# Fitting a helical minibinder to prefoldin subunit 4

This site on prefoldin subunit 4 from Chloropicon posed a problem of mixed chemistry. A hydrophobic patch lay beside a helical face rich in asparagine and glutamine, with lysines and arginines around them. A binder had to cover the oily surface while accommodating polar groups that are costly to take out of water.

All structures and binding changes here came from computational modelling, and none was measured.

Target sequence: MPSAPNAPQVTKEDQDQINAFGRLNNHYHEIQGKIKAKKKYSEDLEDASNELMLADGDIVKYSYGFVFVHMSEDTAEEKLTAAQEEVDQDITALEGELQDIRKNMDGLKTTLYSKFGNTINLEEE

Starting binder, 90 residues: DDDDAELRELLKFQMGLMELLMQQFEEYFDSGGGSGSSENSDELRELFEELQEKWSELKEADEDGDEEEMIKLNFEIFDIIDKIWDEINQ

Backbone model:
């Protein structure tokens, strides 16, 4: 396939928008990784909470990473609930940041695509 | 969820824009850009060579699916581009 012979000129203003888009893209990816890790931790906390309910009345082995701690069932329940609330708040805040970043990226994409979209379409294959 | 697919499309869009910029810089330097009015044309050529190297590394990281390396390289590339524009505009 021949190359695109009449590519539009990239100006300094276009370059500033490309850089802003790229920085937002990088930040989005980093935050998404953080959210995935926190969701995994939240699942682990739910599993621990379910195990605590099934063990009612016994001495509870509480997994805190690779450390087992002896504590009362009531204390373990309080710690698990507090941890779940904290991680849920963290996830909500990070998801809010993702939405803001995506809105900014969509705006930049619309502007840059209107000028360069035909040239970029060569990436379909 | 749907965010991953959109992020990949946005990354493809960014890569396309970078390819346009690379072509434009190649034409600028091939036509003798920066040699007539700049006493520091060697610095500009060194910056462009570094940019070409990082761009080649970015394309390899994209093919390998190494997103952490792509993020690192994108930041380095943006810094080099800013330096080139600053030198051209002196």
């Amino acid at each position: 396939m021949p190359s695109a012979p009449n590519a539009p000129q990239v100006t300094k203003e276009d370059q500033d928008q490309i850089n802003a888009f790229g920085r937002l893209n990088n930040h989005y990816h980093e935050i998404q990784g953080k959210i995935k890790a926190k969701k995994k931790y939240s699942e682990d906390l739910e599993d621990a909470s379910n195990e605590l309910m099934l063990a009612d009345g016994d001495i509870v082995k509480y997994s805190y990473g690779f450390v087992f701690v002896h504590m009362s069932e009531d204390t373990a329940e309080e710690k698990l609930t507090a941890a779940q609330e904290e991680v849920d708040q963290d996830i909500t805040a990070l998801e809010g940041e993702l939405q803001d970043i995506r809105k900014n990226m969509d705006g930049l994409k619309t502007t840059l695509y209107s000028k360069f979209g035909n040239t970029i379409n060569l990436e379909e294959e | 969820d749907d965010d991953d697919a959109e992020l990949r499309e946005l990354l493809k869009f960014q890569m396309g824009l970078m390819e346009l910029l690379m072509q434009q810089f190649e034409e600028y330097f091939d036509s003798g850009g920066g040699s007539g009015s700049s006493e520091n044309s060697d610095e500009l050529r060194e910056l462009f060579e570094e940019l070409q190297e990082k761009w080649s590394e970015l394309k390899e990281a994209d093919e390998d699916g190494d997103e952490e390396e792509m993020i690192k390289l994108n930041f380095e590339i943006f810094d080099i581009i800013d330096k080139i524009w600053d030198e051209i505009n002196q």

The binder's helix 1 lay across the target's hydrophobic Ile18, Phe21, Leu112, Phe116 and Ile120. Its helix 3 followed the target's more polar stretch from Lys12 to His29. Each design made one or more swaps in the baseline, meaning the best binder so far.

## Helix 3 and the polar face

There was reason to expect that I71L+F78I made binding stronger. Leu71 kept isoleucine's packing against the target's Asn26 and His29 and added a hydrogen bond from its backbone to Asn26. Ile78 covered the target's Asn19, Gly22 and Arg23, as phenylalanine had, while binder Asn74 gained a hydrogen bond to the backbone of Gly22. The helices may have settled together more closely, though neither swap could be credited alone. Both entered the baseline.

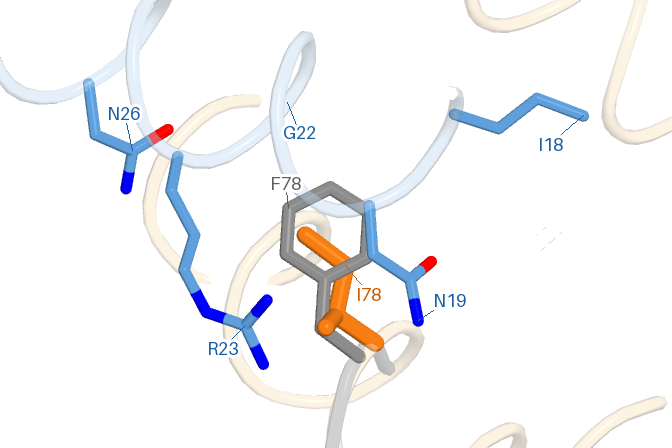
F78I, with the old side chain in gray, the new one in orange, and target residues including Asn19, Gly22 and Arg23 in blue. The close-ups each come from a single predicted structure, whose polar contacts are dashed; the text follows the consensus of the predictions, so the two can differ.

F75N was predicted to leave binding about unchanged. Phenylalanine had rested against the target's Arg23 and Asn26, whereas asparagine touched only Asn26 and hydrogen-bonded to it. Binder Asp79 gained a salt bridge to target Arg23, and binder Leu11 lost contact with target Asn25. Polar gains apparently offset lost packing, and the baseline stayed.

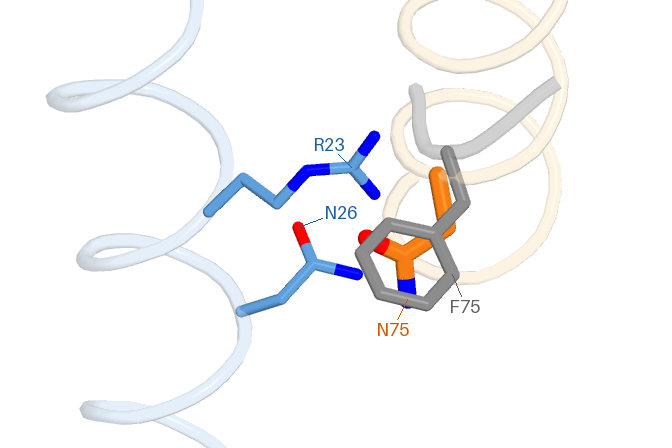
F75N beside the target's Arg23 and Asn26.

## The two ends of the interface

Relative to the baseline, E6D seemed to leave predicted complex formation unaffected. Near the start of helix 1, the shorter acid kept the salt bridge to target Arg102, trading its packing there for a hydrogen bond to target Tyr28. The exchange looked even and was not kept.

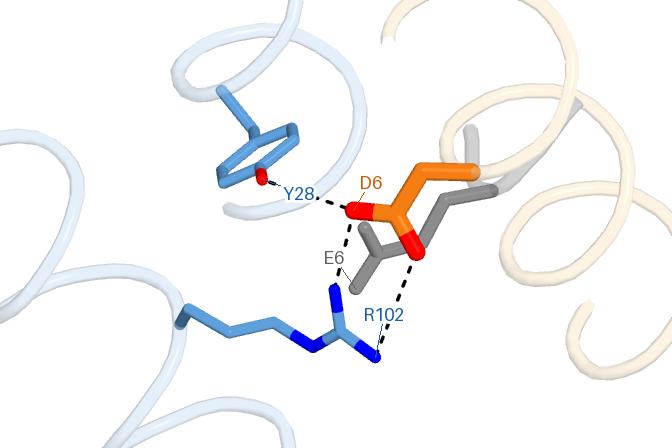
E6D with the target's Tyr28 and Arg102.

I81F, toward the far end of helix 3, was expected to make binding stronger. Isoleucine's packing against target Gln15 gave way to a hydrogen bond from the backbone of Phe81. Binder Leu21 reached target Ile18 and binder Asp82 paired with target Lys12, although binder Asn74 lost its hydrogen bonds and binder Gln24 left target Gln9. Since the ring made no clear contact itself, the benefit may have been indirect. Phe81 joined the baseline.

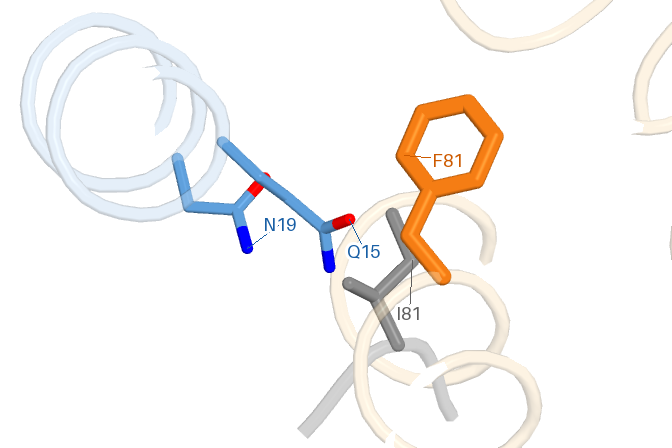
I81F near the target's Gln15 and Asn19.

## Around the target's Asn25 and Asn26

L10V left modelled binding essentially unchanged. On helix 1, leucine had touched the target's Arg102 and Met105 and bonded through its backbone to Asn25. Valine leaned instead on the target's Phe21 and Asn25. One set of neighbors seemed as useful as the other, and leucine stayed.

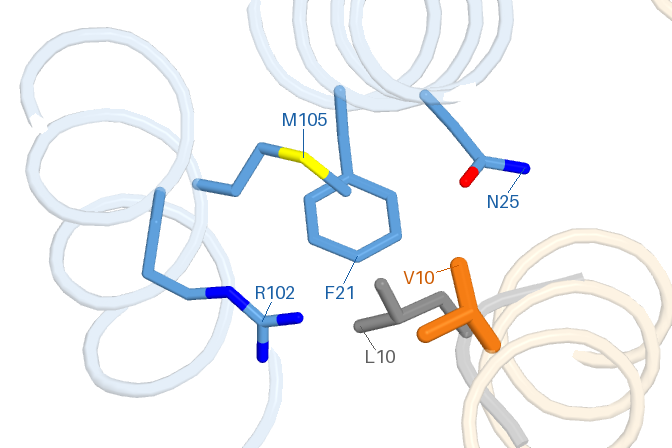
L10V among the target's Phe21, Asn25, Arg102 and Met105.

Compared with the baseline, F75L appeared to favor complex formation in the model. Phenylalanine by now touched only target Asn26, while leucine also reached Arg23. A flexible aliphatic side chain may have fitted arginine's hydrocarbon stem better than a rigid ring, although contacts along helix 1 shifted too. The swap was carried forward.

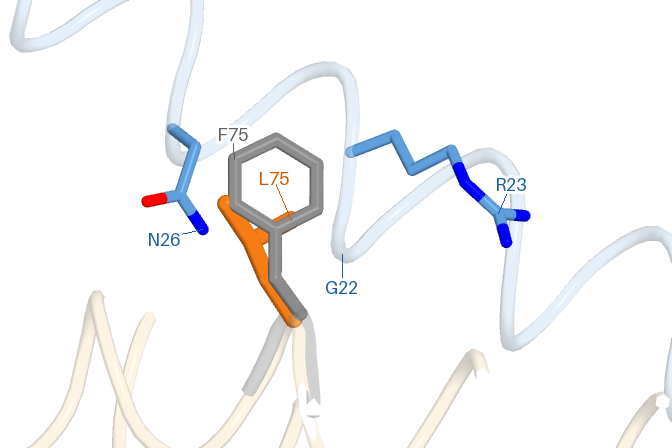
F75L facing the target's Gly22, Arg23 and Asn26.

There was reason to expect weaker binding from Q24D+L71Q+L75D. On helix 1, Asp24 lost glutamine's packing against the target's Gln9 and Val10 and its hydrogen bond to the Val10 backbone. Gln71 lost contact with target Asn25. Asp75 replaced packing with a salt bridge to target Arg23 and a hydrogen bond to Asn26. New polar bonds may not have repaid the lost packing and the cost of shedding water, and the design was dropped.

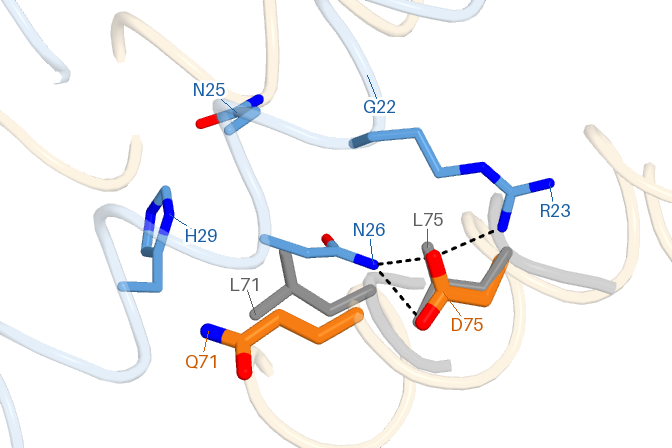
L71Q+L75D opposite the target's Arg23, Asn25, Asn26 and His29.

## The hydrophobic patch and its borders

L17I+F25A was predicted to leave binding much as it was. Ile17 met the same target residues as leucine: Ile18, Leu112, Phe116 and Ile120. Binder Phe25 had only grazed target Gln15, so alanine had little contact to lose. Neither swap was retained.

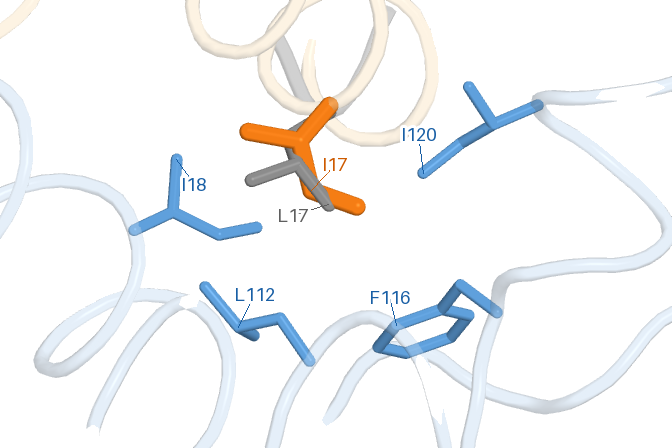
L17I against the target's Ile18, Leu112, Phe116 and Ile120.

Relative to the baseline, E9H+L71H seemed to leave computed complex formation unaffected. His9 replaced a salt bridge to target Lys109 with a hydrogen bond. His71 still lay against the target's Asn25 and His29 and kept its backbone bond to Asn26, but no longer packed there. Each histidine apparently did enough of its predecessor's job, and the baseline stood.

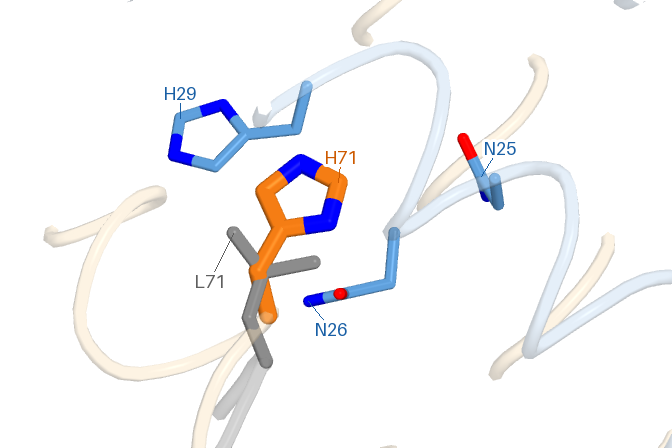
L71H beside the target's Asn25, Asn26 and His29.

## Along the target's central helix

E68R+I78R was expected to make binding far weaker. Arg68 gave up glutamate's hydrogen bond and packing with target His29. Arg78 lost the contact with target Gly22 and brought a positive charge close to Arg23, while binder Gln14 and Leu75 also lost contacts. Repulsion and crowding were plausible causes, though the swaps were not tested separately. Both were discarded.

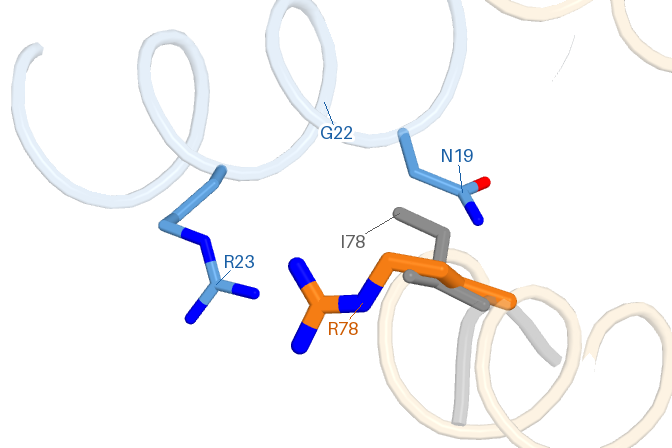
I78R with the target's Asn19, Gly22 and Arg23.

E9I+L11F+M18W weakened predicted binding. Ile9 forfeited the salt bridge to target Lys109. Despite their size, Phe11 only brushed target Asn25 and Trp18 only brushed target Ile18 and Asn19, adding little to what their predecessors did. Binder Gln14 lost its hydrogen bonds to the target backbone at Ile18 and Gly22, and binder Glu68 lost its bond to target His29. The added bulk may have unsettled the fit, and the design was set aside.

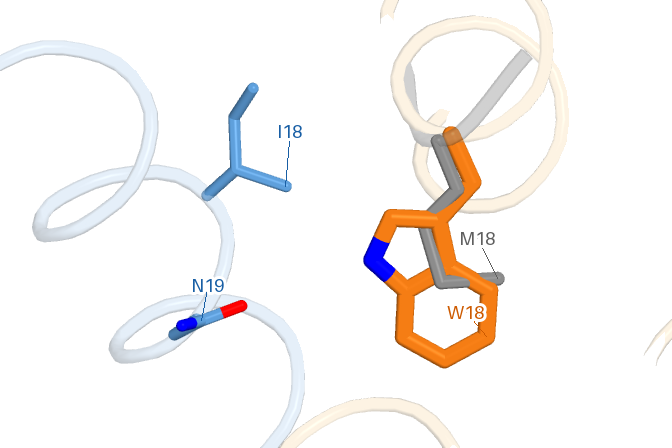
M18W near the target's Ile18 and Asn19.

## Both binding helices

Against the baseline, L7H+F13M+I78R seemed to strongly disfavor complex formation in the model. Binder Leu7 had been peripheral, but Phe13 had nestled among the target's Phe21, Lys109, Tyr113 and Ile120, and binder Ile78 had covered target Gly22. The new binder could not be placed reliably, so there were no new contacts to interpret. This second large setback involving I78R cast suspicion on that swap without isolating it. The baseline was kept.

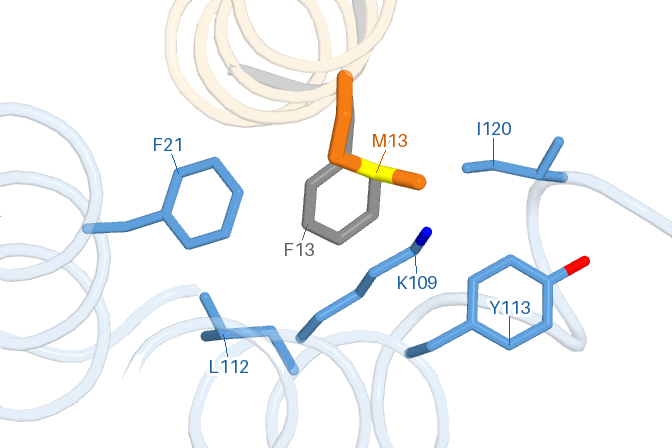
F13M among the target's Phe21, Lys109, Leu112, Tyr113 and Ile120.

There were grounds to expect that E68P+L75R+F81L made binding weaker. Pro68 lost the contacts with target His29, and proline also tends to disturb helices. Arg75 touched target Asn26 but lost leucine's packing on Arg23. Leu81 preserved the backbone bond to target Gln15, while binder Asp82 lost its salt bridge to target Lys12. Any of the swaps could have contributed, and none was kept.

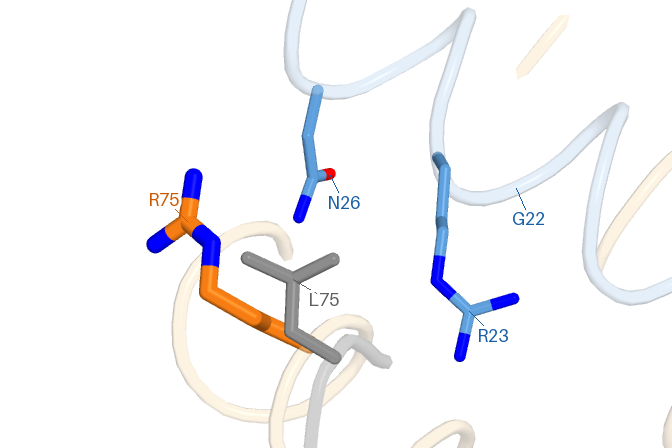
L75R facing the target's Gly22, Arg23 and Asn26.

## Around the target's Gln15 and Ile18

D3Q+F81Y weakened computed binding. Binder position 3 scarcely reached target Gln32 before or after, and Tyr81 kept the backbone bond to target Gln15. Elsewhere, binder Gln14 lost its bond to the backbone of target Ile18, and binder Gln24 left target Gln9. The swapped residues' own contacts did not explain the decline, and the design was dropped.

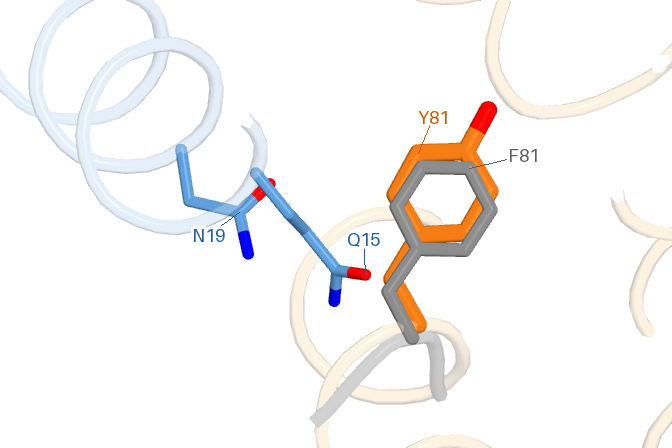
F81Y near the target's Gln15 and Asn19.

Relative to the baseline, F25L appeared to leave modelled complex formation unaffected. Phenylalanine had skimmed target Gln15, and leucine found no lasting partner. As with alanine earlier, this suggested a position outside the working interface. Phe25 stayed.

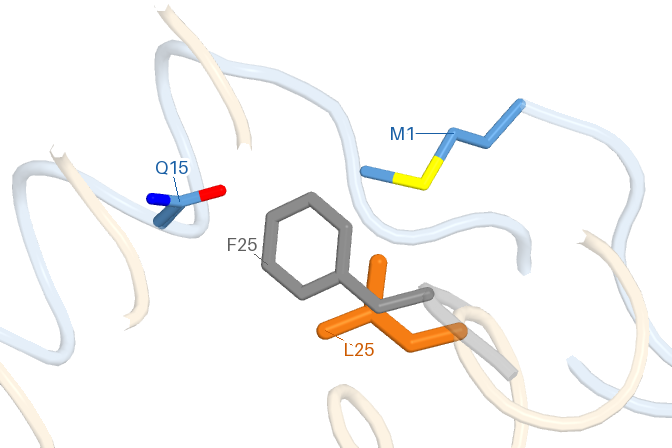
F25L with the target's Met1 and Gln15.

There was reason to expect that L10N+L17A+D82E made binding stronger. Asn10 kept leucine's contact with target Met105, added Phe21 and hydrogen-bonded to Lys109. Ala17 touched only target Ile18, giving up Leu112, Phe116 and Ile120, while binder Phe13 picked up Leu112. Glu82 kept the salt bridge to target Arg23 and lost the links to Lys12 and Asn19, but escaped the nearby negative charge of target Asp16. Reduced repulsion or a reseated helix 1 may have helped, though the shares could not be separated. This design became the baseline.

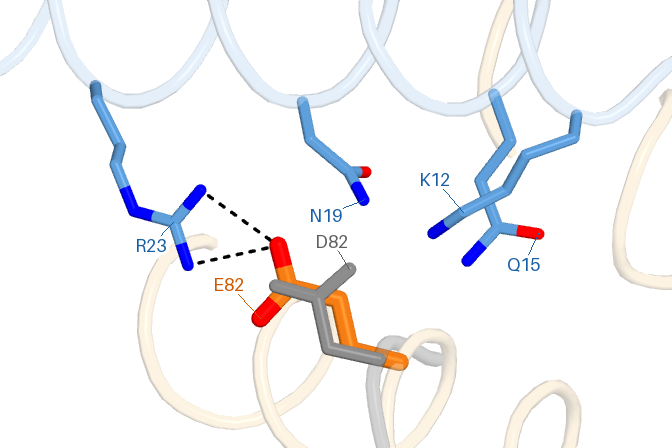
D82E among the target's Lys12, Gln15, Asn19 and Arg23.

E6A+L21I+Q24E left predicted binding about unchanged. Ala6 lost the salt bridge to target Arg102. Ile21 held the target's Gln15 and Ile18 but released Val10, and Glu24 lost glutamine's hydrogen bond and close packing there. Binder Asp3 gained contact with target Gln32, which hardly explained why those losses were tolerated. The swaps were not adopted.

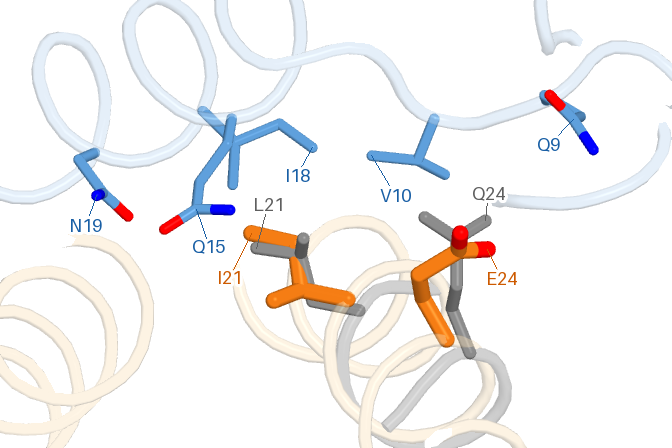
L21I+Q24E near the target's Gln9, Val10, Gln15 and Ile18.

## The whole interface

The best design carried L10N+L17A+I71L+F75L+F78I+I81F+D82E. It was predicted to bind far better than the starting binder, and its interface was modelled with confidence.

Final sequence: DDDDAELRENLKFQMGAMELLMQQFEEYFDSGGGSGSSENSDELRELFEELQEKWSELKEADEDGDEEEMLKLNLEIIDIFEKIWDEINQ

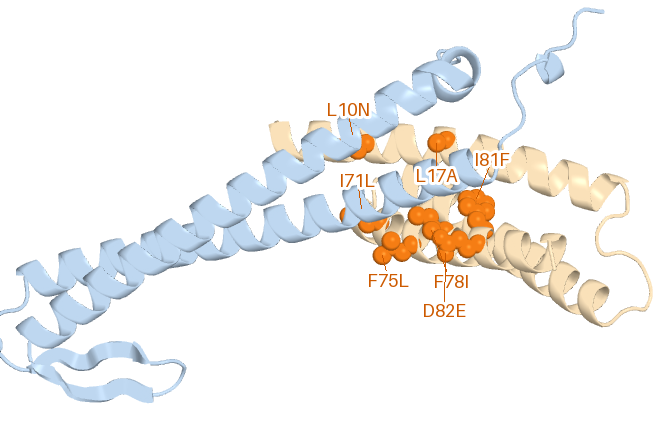
The final complex, with the target in pale blue, the binder in pale orange and side chains that differ from the start as orange spheres.

On helix 3, the predictions favored medium-sized aliphatic side chains at positions 71, 75 and 78, even though these faced the polar stretch from the target's Asn19 to His29. Neutral polar residues were tolerated in some settings, as with Asn75 and His71, but every design that put a charge at 75 or 78 fared worse, always alongside other swaps. Acids suited the flanks, with binder Glu68 meeting target His29, and binder Asp79 and Glu82 meeting target Arg23. Phenylalanine was the preferred residue at binder position 81.

On helix 1, the favored arrangement covered the hydrophobic patch with Phe13, Leu20 and Leu21, while Gln14 hydrogen-bonded to the target backbone. A small Ala17 and a polar Asn10 suited it when introduced together with Glu82. Binder positions 6 and 25 appeared permissive.

The predictions argued most strongly against designs with arginine at binder position 78, beside the target's Arg23. They also cautioned against bulky side chains that gained little contact, and against combinations that removed Glu68's hydrogen bond or pulled Gln14 from the backbone of target Ile18, losses that recurred among the designs predicted to bind more weakly.